Ranked nanobody variants against a SnoaL-like domain-containing protein

The target is a SnoaL-like domain-containing protein from Flavobacteriaceae, possibly one domain of a longer chain. Its site spans helices, strands and loops, and mixes aromatic and methionine side chains with charged ones.

Target sequence: MTTQEVADKLVSLCREGKYPEAYGLYANDAVSIEMPGVPNEVTEGLDNILKGFEQWASMIEESHGGTVGDPVVAGNHFVVPMTSDVTFKDGRRVNMEELSMYQVEGGKIKKASFHYDPTTMF

Starting nanobody: EVQLVESGGGLVQPGGSLTLSCAASGSTISIYIMAWYRQAPGKKRELVAGILADGDTKYMDSVKGRFTISRDNAKNSVYLQMNSLRAEDTAVYYCAALGDFKRPESYWGQGTLVTVSS

Numbering is sequential along each chain, not by an antibody scheme. Initially, the binder's CDR3 lies against target residues including Glu34, Trp56 and Phe88, while CDR1, CDR2 and the framework gather around target Phe122. All structures and binding changes here are computed, not measured. Each mutant is built on and compared with the current lead, at first the starting nanobody.

Predicted affinity for K102F+P104W declines from the current lead. In CDR3, Lys102 forms a salt bridge with target Glu34, and Pro104 rests against target Trp56, Met59 and Phe88. The mutant cannot be placed reliably, so lost charge pairing and excess bulk are only possible causes. Neither edit is kept.

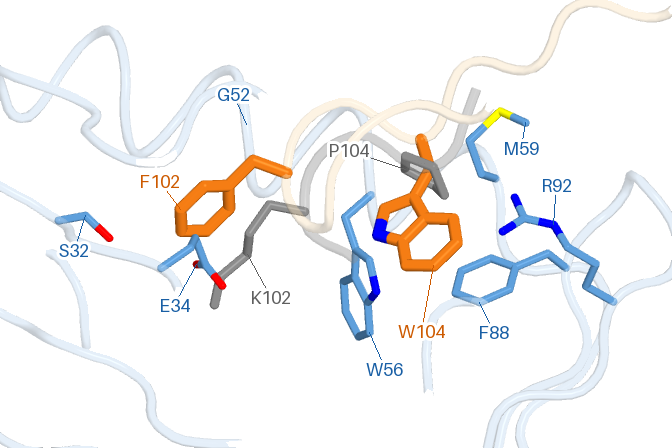
K102F+P104W near target Glu34, Trp56 and Phe88, with old side chains gray, new ones orange and target residues blue. These views use one predicted model apiece and draw its polar contacts as dashes; a bond that most other predictions lack is treated as absent in the text.

After L98F, the binder is predicted to hold the target about as tightly as the current lead does. Either side chain at this CDR3 position meets target Arg92 and Phe122, and a new contact between binder Ile33 and target Met121 brings no evident benefit. Leucine stays.

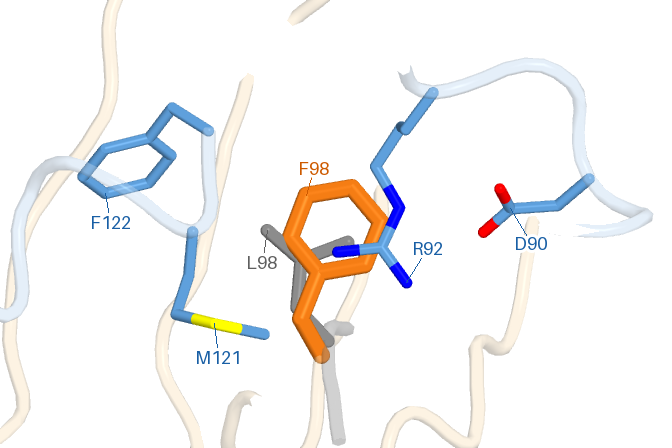
L98F beside target Arg92, Met121 and Phe122.

In the model, G50V appears to compromise binding and is dropped. Gly50 in CDR2 just grazes target Phe122. Valine may crowd this spot, but the mutant yields no dependable structure to confirm it.

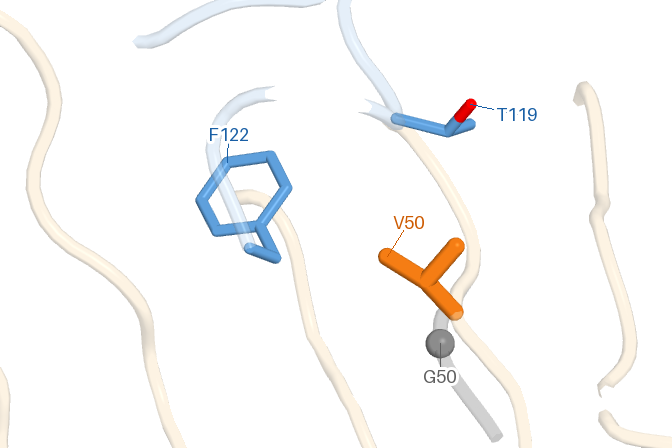
G50V beside target Thr119 and Phe122.

Predicted affinity for I29S+F101Y improves on the current lead, and both edits carry forward. CDR1 position 29 makes no stable target contact either way. In CDR3, Tyr101 keeps phenylalanine's seat among target Trp56, Phe88, Val94, Met96 and Met121. Binder Tyr32 gains the target loop from Gly37 to Pro39, while binder Lys58 and Leu98 release target Thr119 and Phe122, respectively. Neither edit can be credited alone.

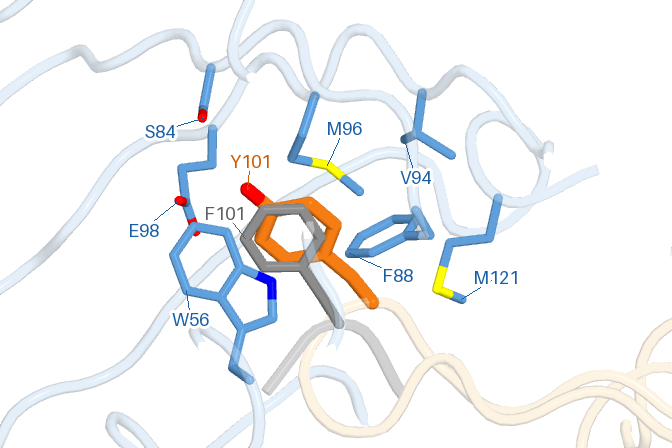
F101Y among target Trp56, Phe88, Met96 and Met121.

With E105D, the expected grip is about as tight as the current lead's. Glu105 in CDR3 leans on target Met59, whereas the shorter aspartate only brushes target Met59 and Arg92, suggesting that this packing matters little. Glutamate stays.

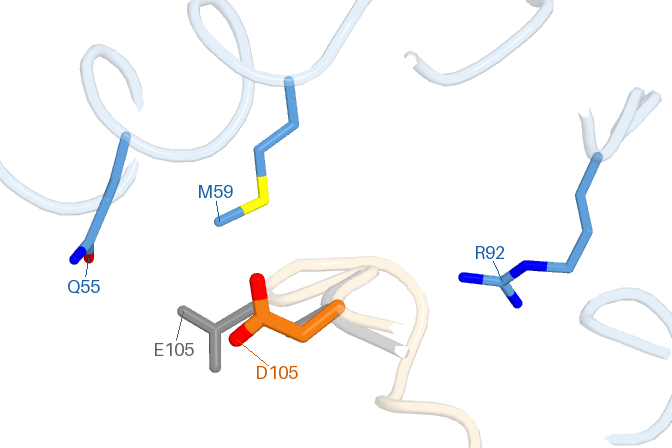
E105D near target Met59 and Arg92.

By computation, S30G+A53L+K102R appears to boost binding, and this mutant becomes the current lead. Binder Arg102 retains lysine's salt bridge to target Glu34, adds another to Glu98 and lies against Phe114. CDR1 position 30 still skims target Pro39, and Leu53 in CDR2 now skims target Gly37. A broad guanidinium group spanning both acids plausibly helps, though the edits arrive together.

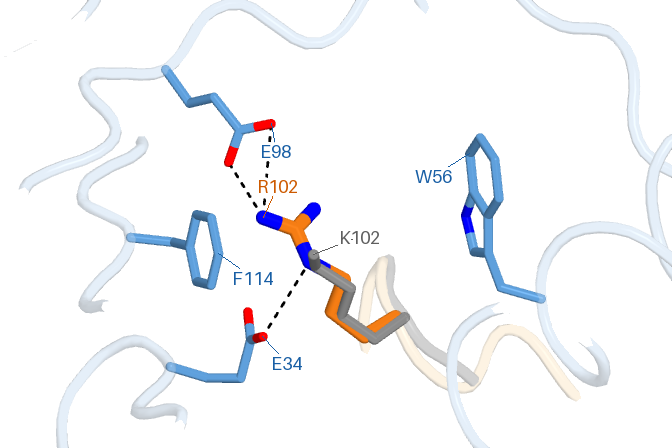
K102R with target Glu34, Glu98 and Phe114.

Predicted affinity for G30L+R102K falls below that of the current lead, which stands. Binder Lys102 touches target Glu34 but lacks arginine's salt bridges and its contact with target Phe114. Binder Leu30, like glycine, hardly reaches target Pro39. Either edit could contribute.

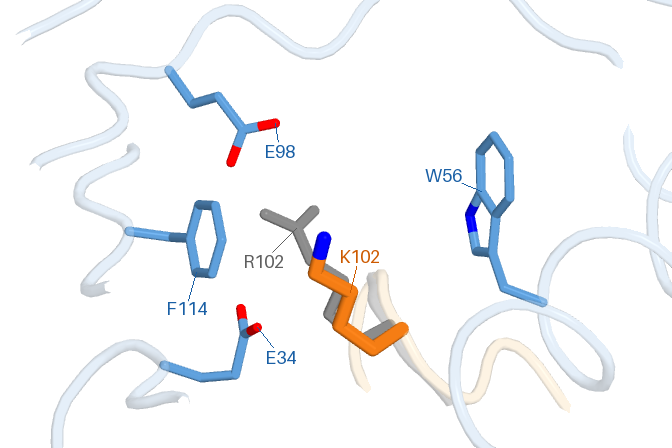
R102K with target Glu34, Glu98 and Phe114.

After R102H, the binder is predicted to hold on more tightly than the current lead does, and the edit is adopted. Histidine replaces the salt bridges to target Glu34 and Glu98 with hydrogen bonds and still meets Phe114. Binder Tyr101 gains a hydrogen bond to target Ser84 and a backbone one with target Tyr116, while binder Asp100 reaches target Glu34. A compact polar ring may seat the loop better than a long cation.

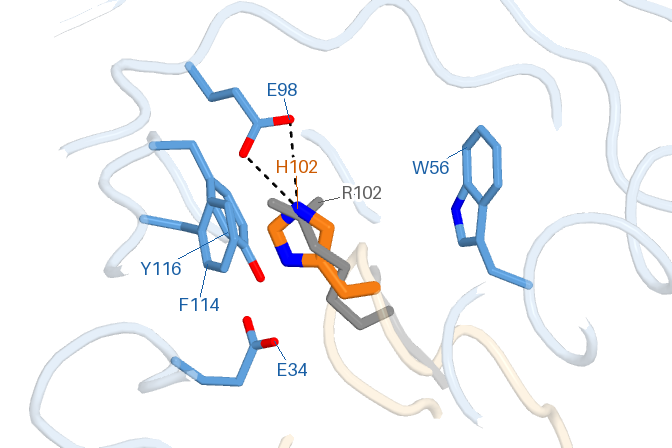
R102H with target Glu34, Glu98, Phe114 and Tyr116.

In the model, L53I+E105F appears neutral and is not retained. Binder position 53 loosens its contact with target Pro39, as does binder position 105 with target Met59. Both seem to be fairly tolerant edge positions.

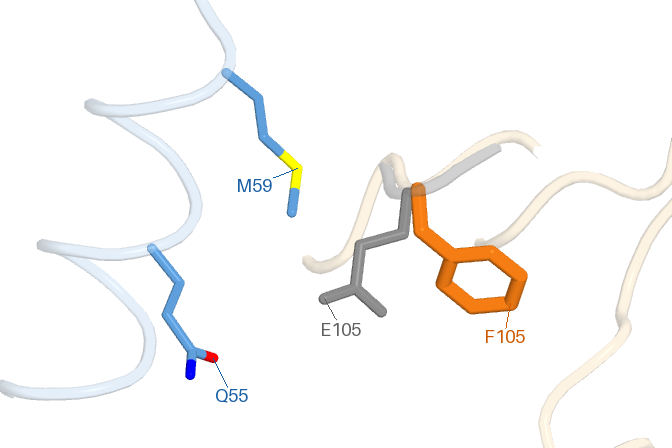
E105F near target Gln55 and Met59.

Predicted affinity for L53F+E105G+S106G declines steeply from the current lead, so the edits are discarded. Binder Phe53 spreads along target Gly37 to Pro39, but the CDR3 glycines give up packing on target Met59 and a hydrogen bond to target Asp90. Binder Asp100 and Tyr101 also lose contacts. Adjacent glycines may slacken the loop, although their effect is not isolated.

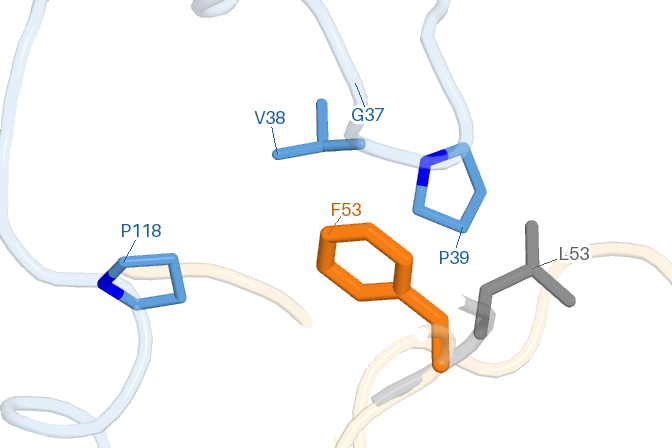
L53F beside target Gly37, Val38 and Pro39.

After D100S, the modelled hold is looser than the current lead's, and aspartate stays. Serine turns a close approach of like charges between CDR3 and target Glu34 into a hydrogen bond, which looks favorable. However, it abandons target Val38, and binder His102 and Arg103 lose hydrogen bonds to target Glu34 and Pro39, respectively. Disturbing those neighbors may outweigh the relief.

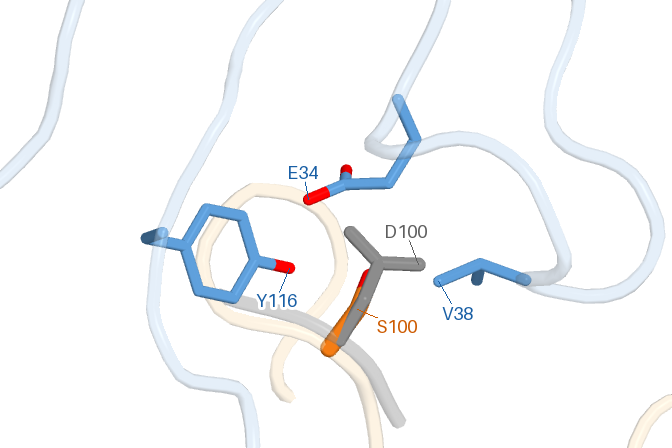
D100S with target Glu34, Val38 and Tyr116.

By computation, Y32N+D100P appears to weaken binding and is set aside. In CDR1, Tyr32 covers target Val38, Pro39 and Pro118, a surface the smaller asparagine scarcely reaches. Binder Pro100 still meets target Glu34, but binder Arg103 loses its hydrogen bonds to the target backbone at Pro39 and Asn40. Both losses could matter.

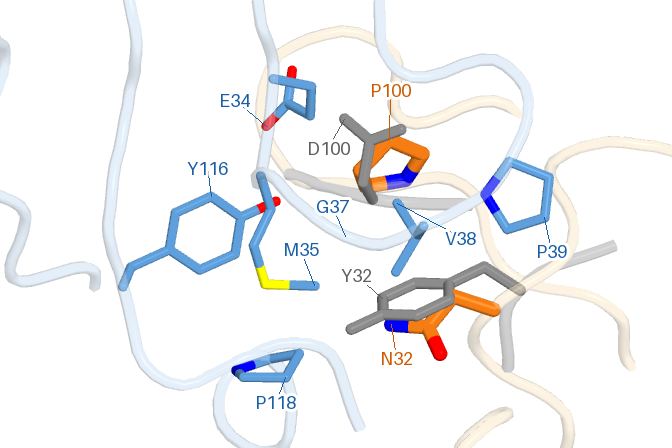
Y32N+D100P near target Glu34, Val38, Pro39 and Pro118.

Predicted affinity for Y101F+R103H drops far below that of the current lead, which is unchanged. Binder Phe101 fills the same hydrophobic pocket but has no hydroxyl for target Ser84. Binder His103 touches target Glu34 instead of bonding to the backbone of Pro39 and Asn40. The missing hydrogen bonds are a likely cause, with each edit's share unknown.

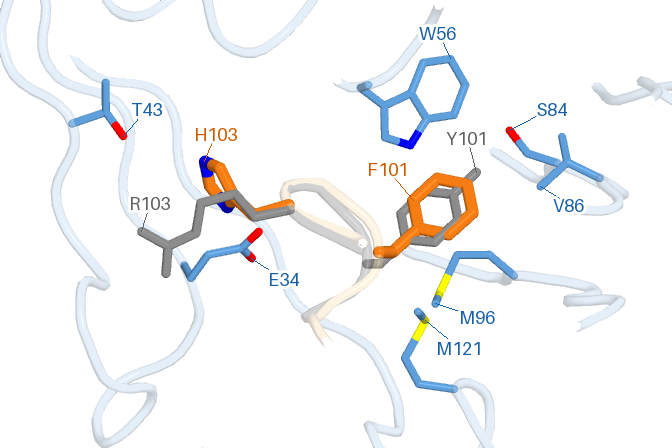
Y101F+R103H with target Glu34, Trp56, Ser84 and Met96.

With G99A, the binder is expected to hold on more loosely than the current lead does, so glycine remains. This CDR3 position loses a faint contact with target Met121, and binder Tyr101 loses its backbone hydrogen bond with target Tyr116. The loop may need a conformation that glycine adopts more easily.

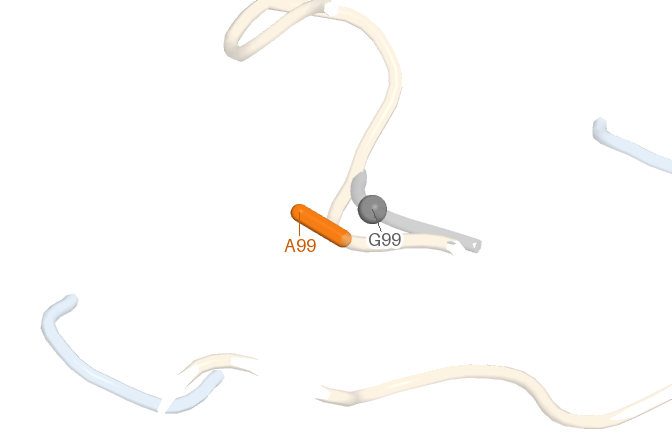
G99A, with no target residue close enough to draw.

In the model, G50V+G99L appears to compromise binding severely and is rejected. Binder Val50 meets target Thr119, and binder Leu99 grazes target Pro39. Other contacts form, but binder Leu52 leaves target Phe122, binder Leu53 leaves target Pro39, and framework Arg45 loses its hydrogen bond to the backbone of target Asp90. Bulk in place of these glycines probably disturbs the fit.

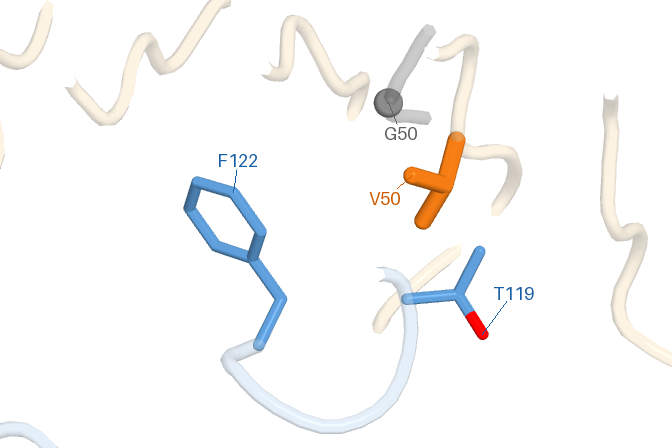
G50V near target Thr119 and Phe122.

Predicted affinity for H102R+R103A declines sharply from the current lead, and neither edit is kept. The binder shifts on the target, its Arg102 lying by target Pro39 and Asn40 rather than Glu34 and Glu98, and its Ala103 making no lasting contact. Since Arg102 reaches both acids in an earlier lead that has Arg103, the latter may help anchor the loop.

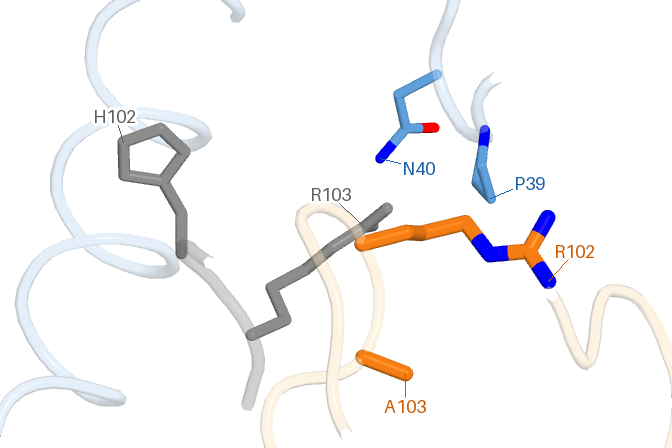
H102R+R103A near target Pro39 and Asn40, with the old binder laid onto the new pose.

After G30L, the computed hold is looser than the current lead's, and glycine is retained. Either residue only brushes target Pro39 and Asn40, so direct contacts do not explain the result. Binder Leu53 and Asp100 lose packing on target Pro39 and Glu34, respectively, hinting at an indirect effect.

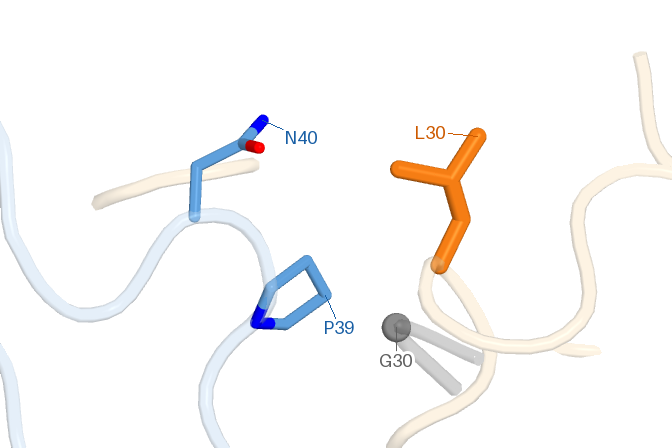
G30L near target Pro39 and Asn40.

By computation, Y101E appears to impair binding and is not carried forward. Glutamate keeps a backbone hydrogen bond with target Trp56 but loses the ring's packing on target Trp56, Phe88 and Val94 and the bond to Ser84. It also brings negative charge near target Glu98, probably a poor match for this largely nonpolar pocket.

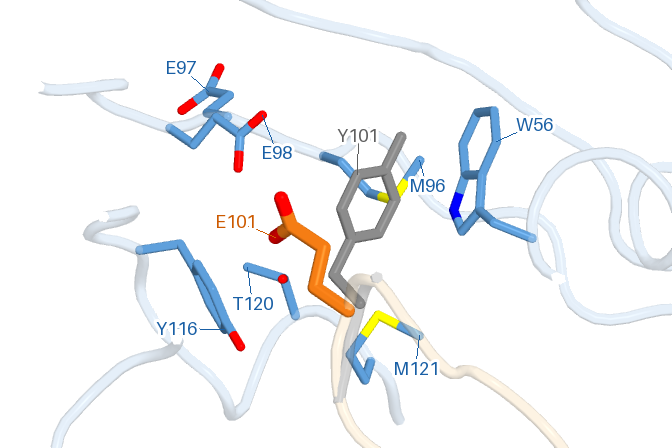
Y101E with target Trp56, Met96, Glu98 and Tyr116.

The best design overall is the lead established by R102H. It differs from the start by I29S+S30G+A53L+F101Y+K102H, is predicted to bind far better, and has a confidently modelled interface.

Final nanobody: EVQLVESGGGLVQPGGSLTLSCAASGSTSGIYIMAWYRQAPGKKRELVAGILLDGDTKYMDSVKGRFTISRDNAKNSVYLQMNSLRAEDTAVYYCAALGDYHRPESYWGQGTLVTVSS

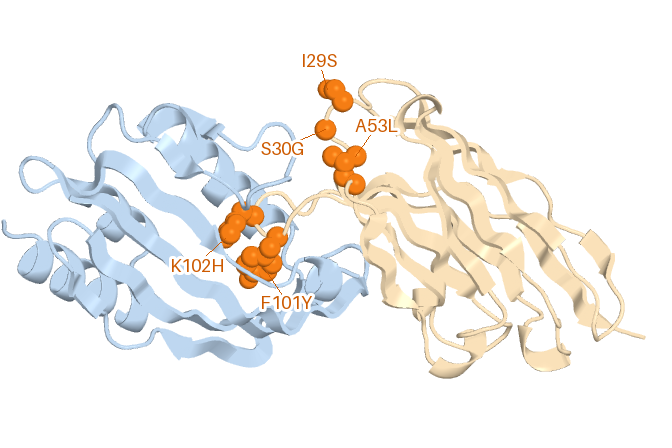
The final complex, with the target pale blue, the binder pale orange and side chains that differ from the start as orange spheres.

The predictions favor an interface carried by CDR3. Binder position 101 suits an aromatic ring in the target pocket around Trp56, Phe88 and Met96, with tyrosine also bonding to target Ser84. Binder position 102 does best with histidine, bridging target Glu34 and Glu98. Around them, the favored binder keeps Asp100, Arg103 for the target's loop backbone, Pro104 against target Trp56, and Ser106 for target Asp90. Outside CDR3, binder Tyr32 covers target Val38 and Pro39, while the binder's nonpolar Ile33, Leu47 and Leu52 enclose target Phe122.

Binder positions 98 and 105 tolerate some change without predicted gain. The predictions disfavor enlarging binder Gly30, Gly50 or Gly99, placing an acid at 101, or replacing Asp100 merely to remove its charge. On the evidence of combined edits only, they also disfavor losing binder Tyr32 or Arg103, bulky aromatics at 102 and 104, and paired glycines at 105 and 106.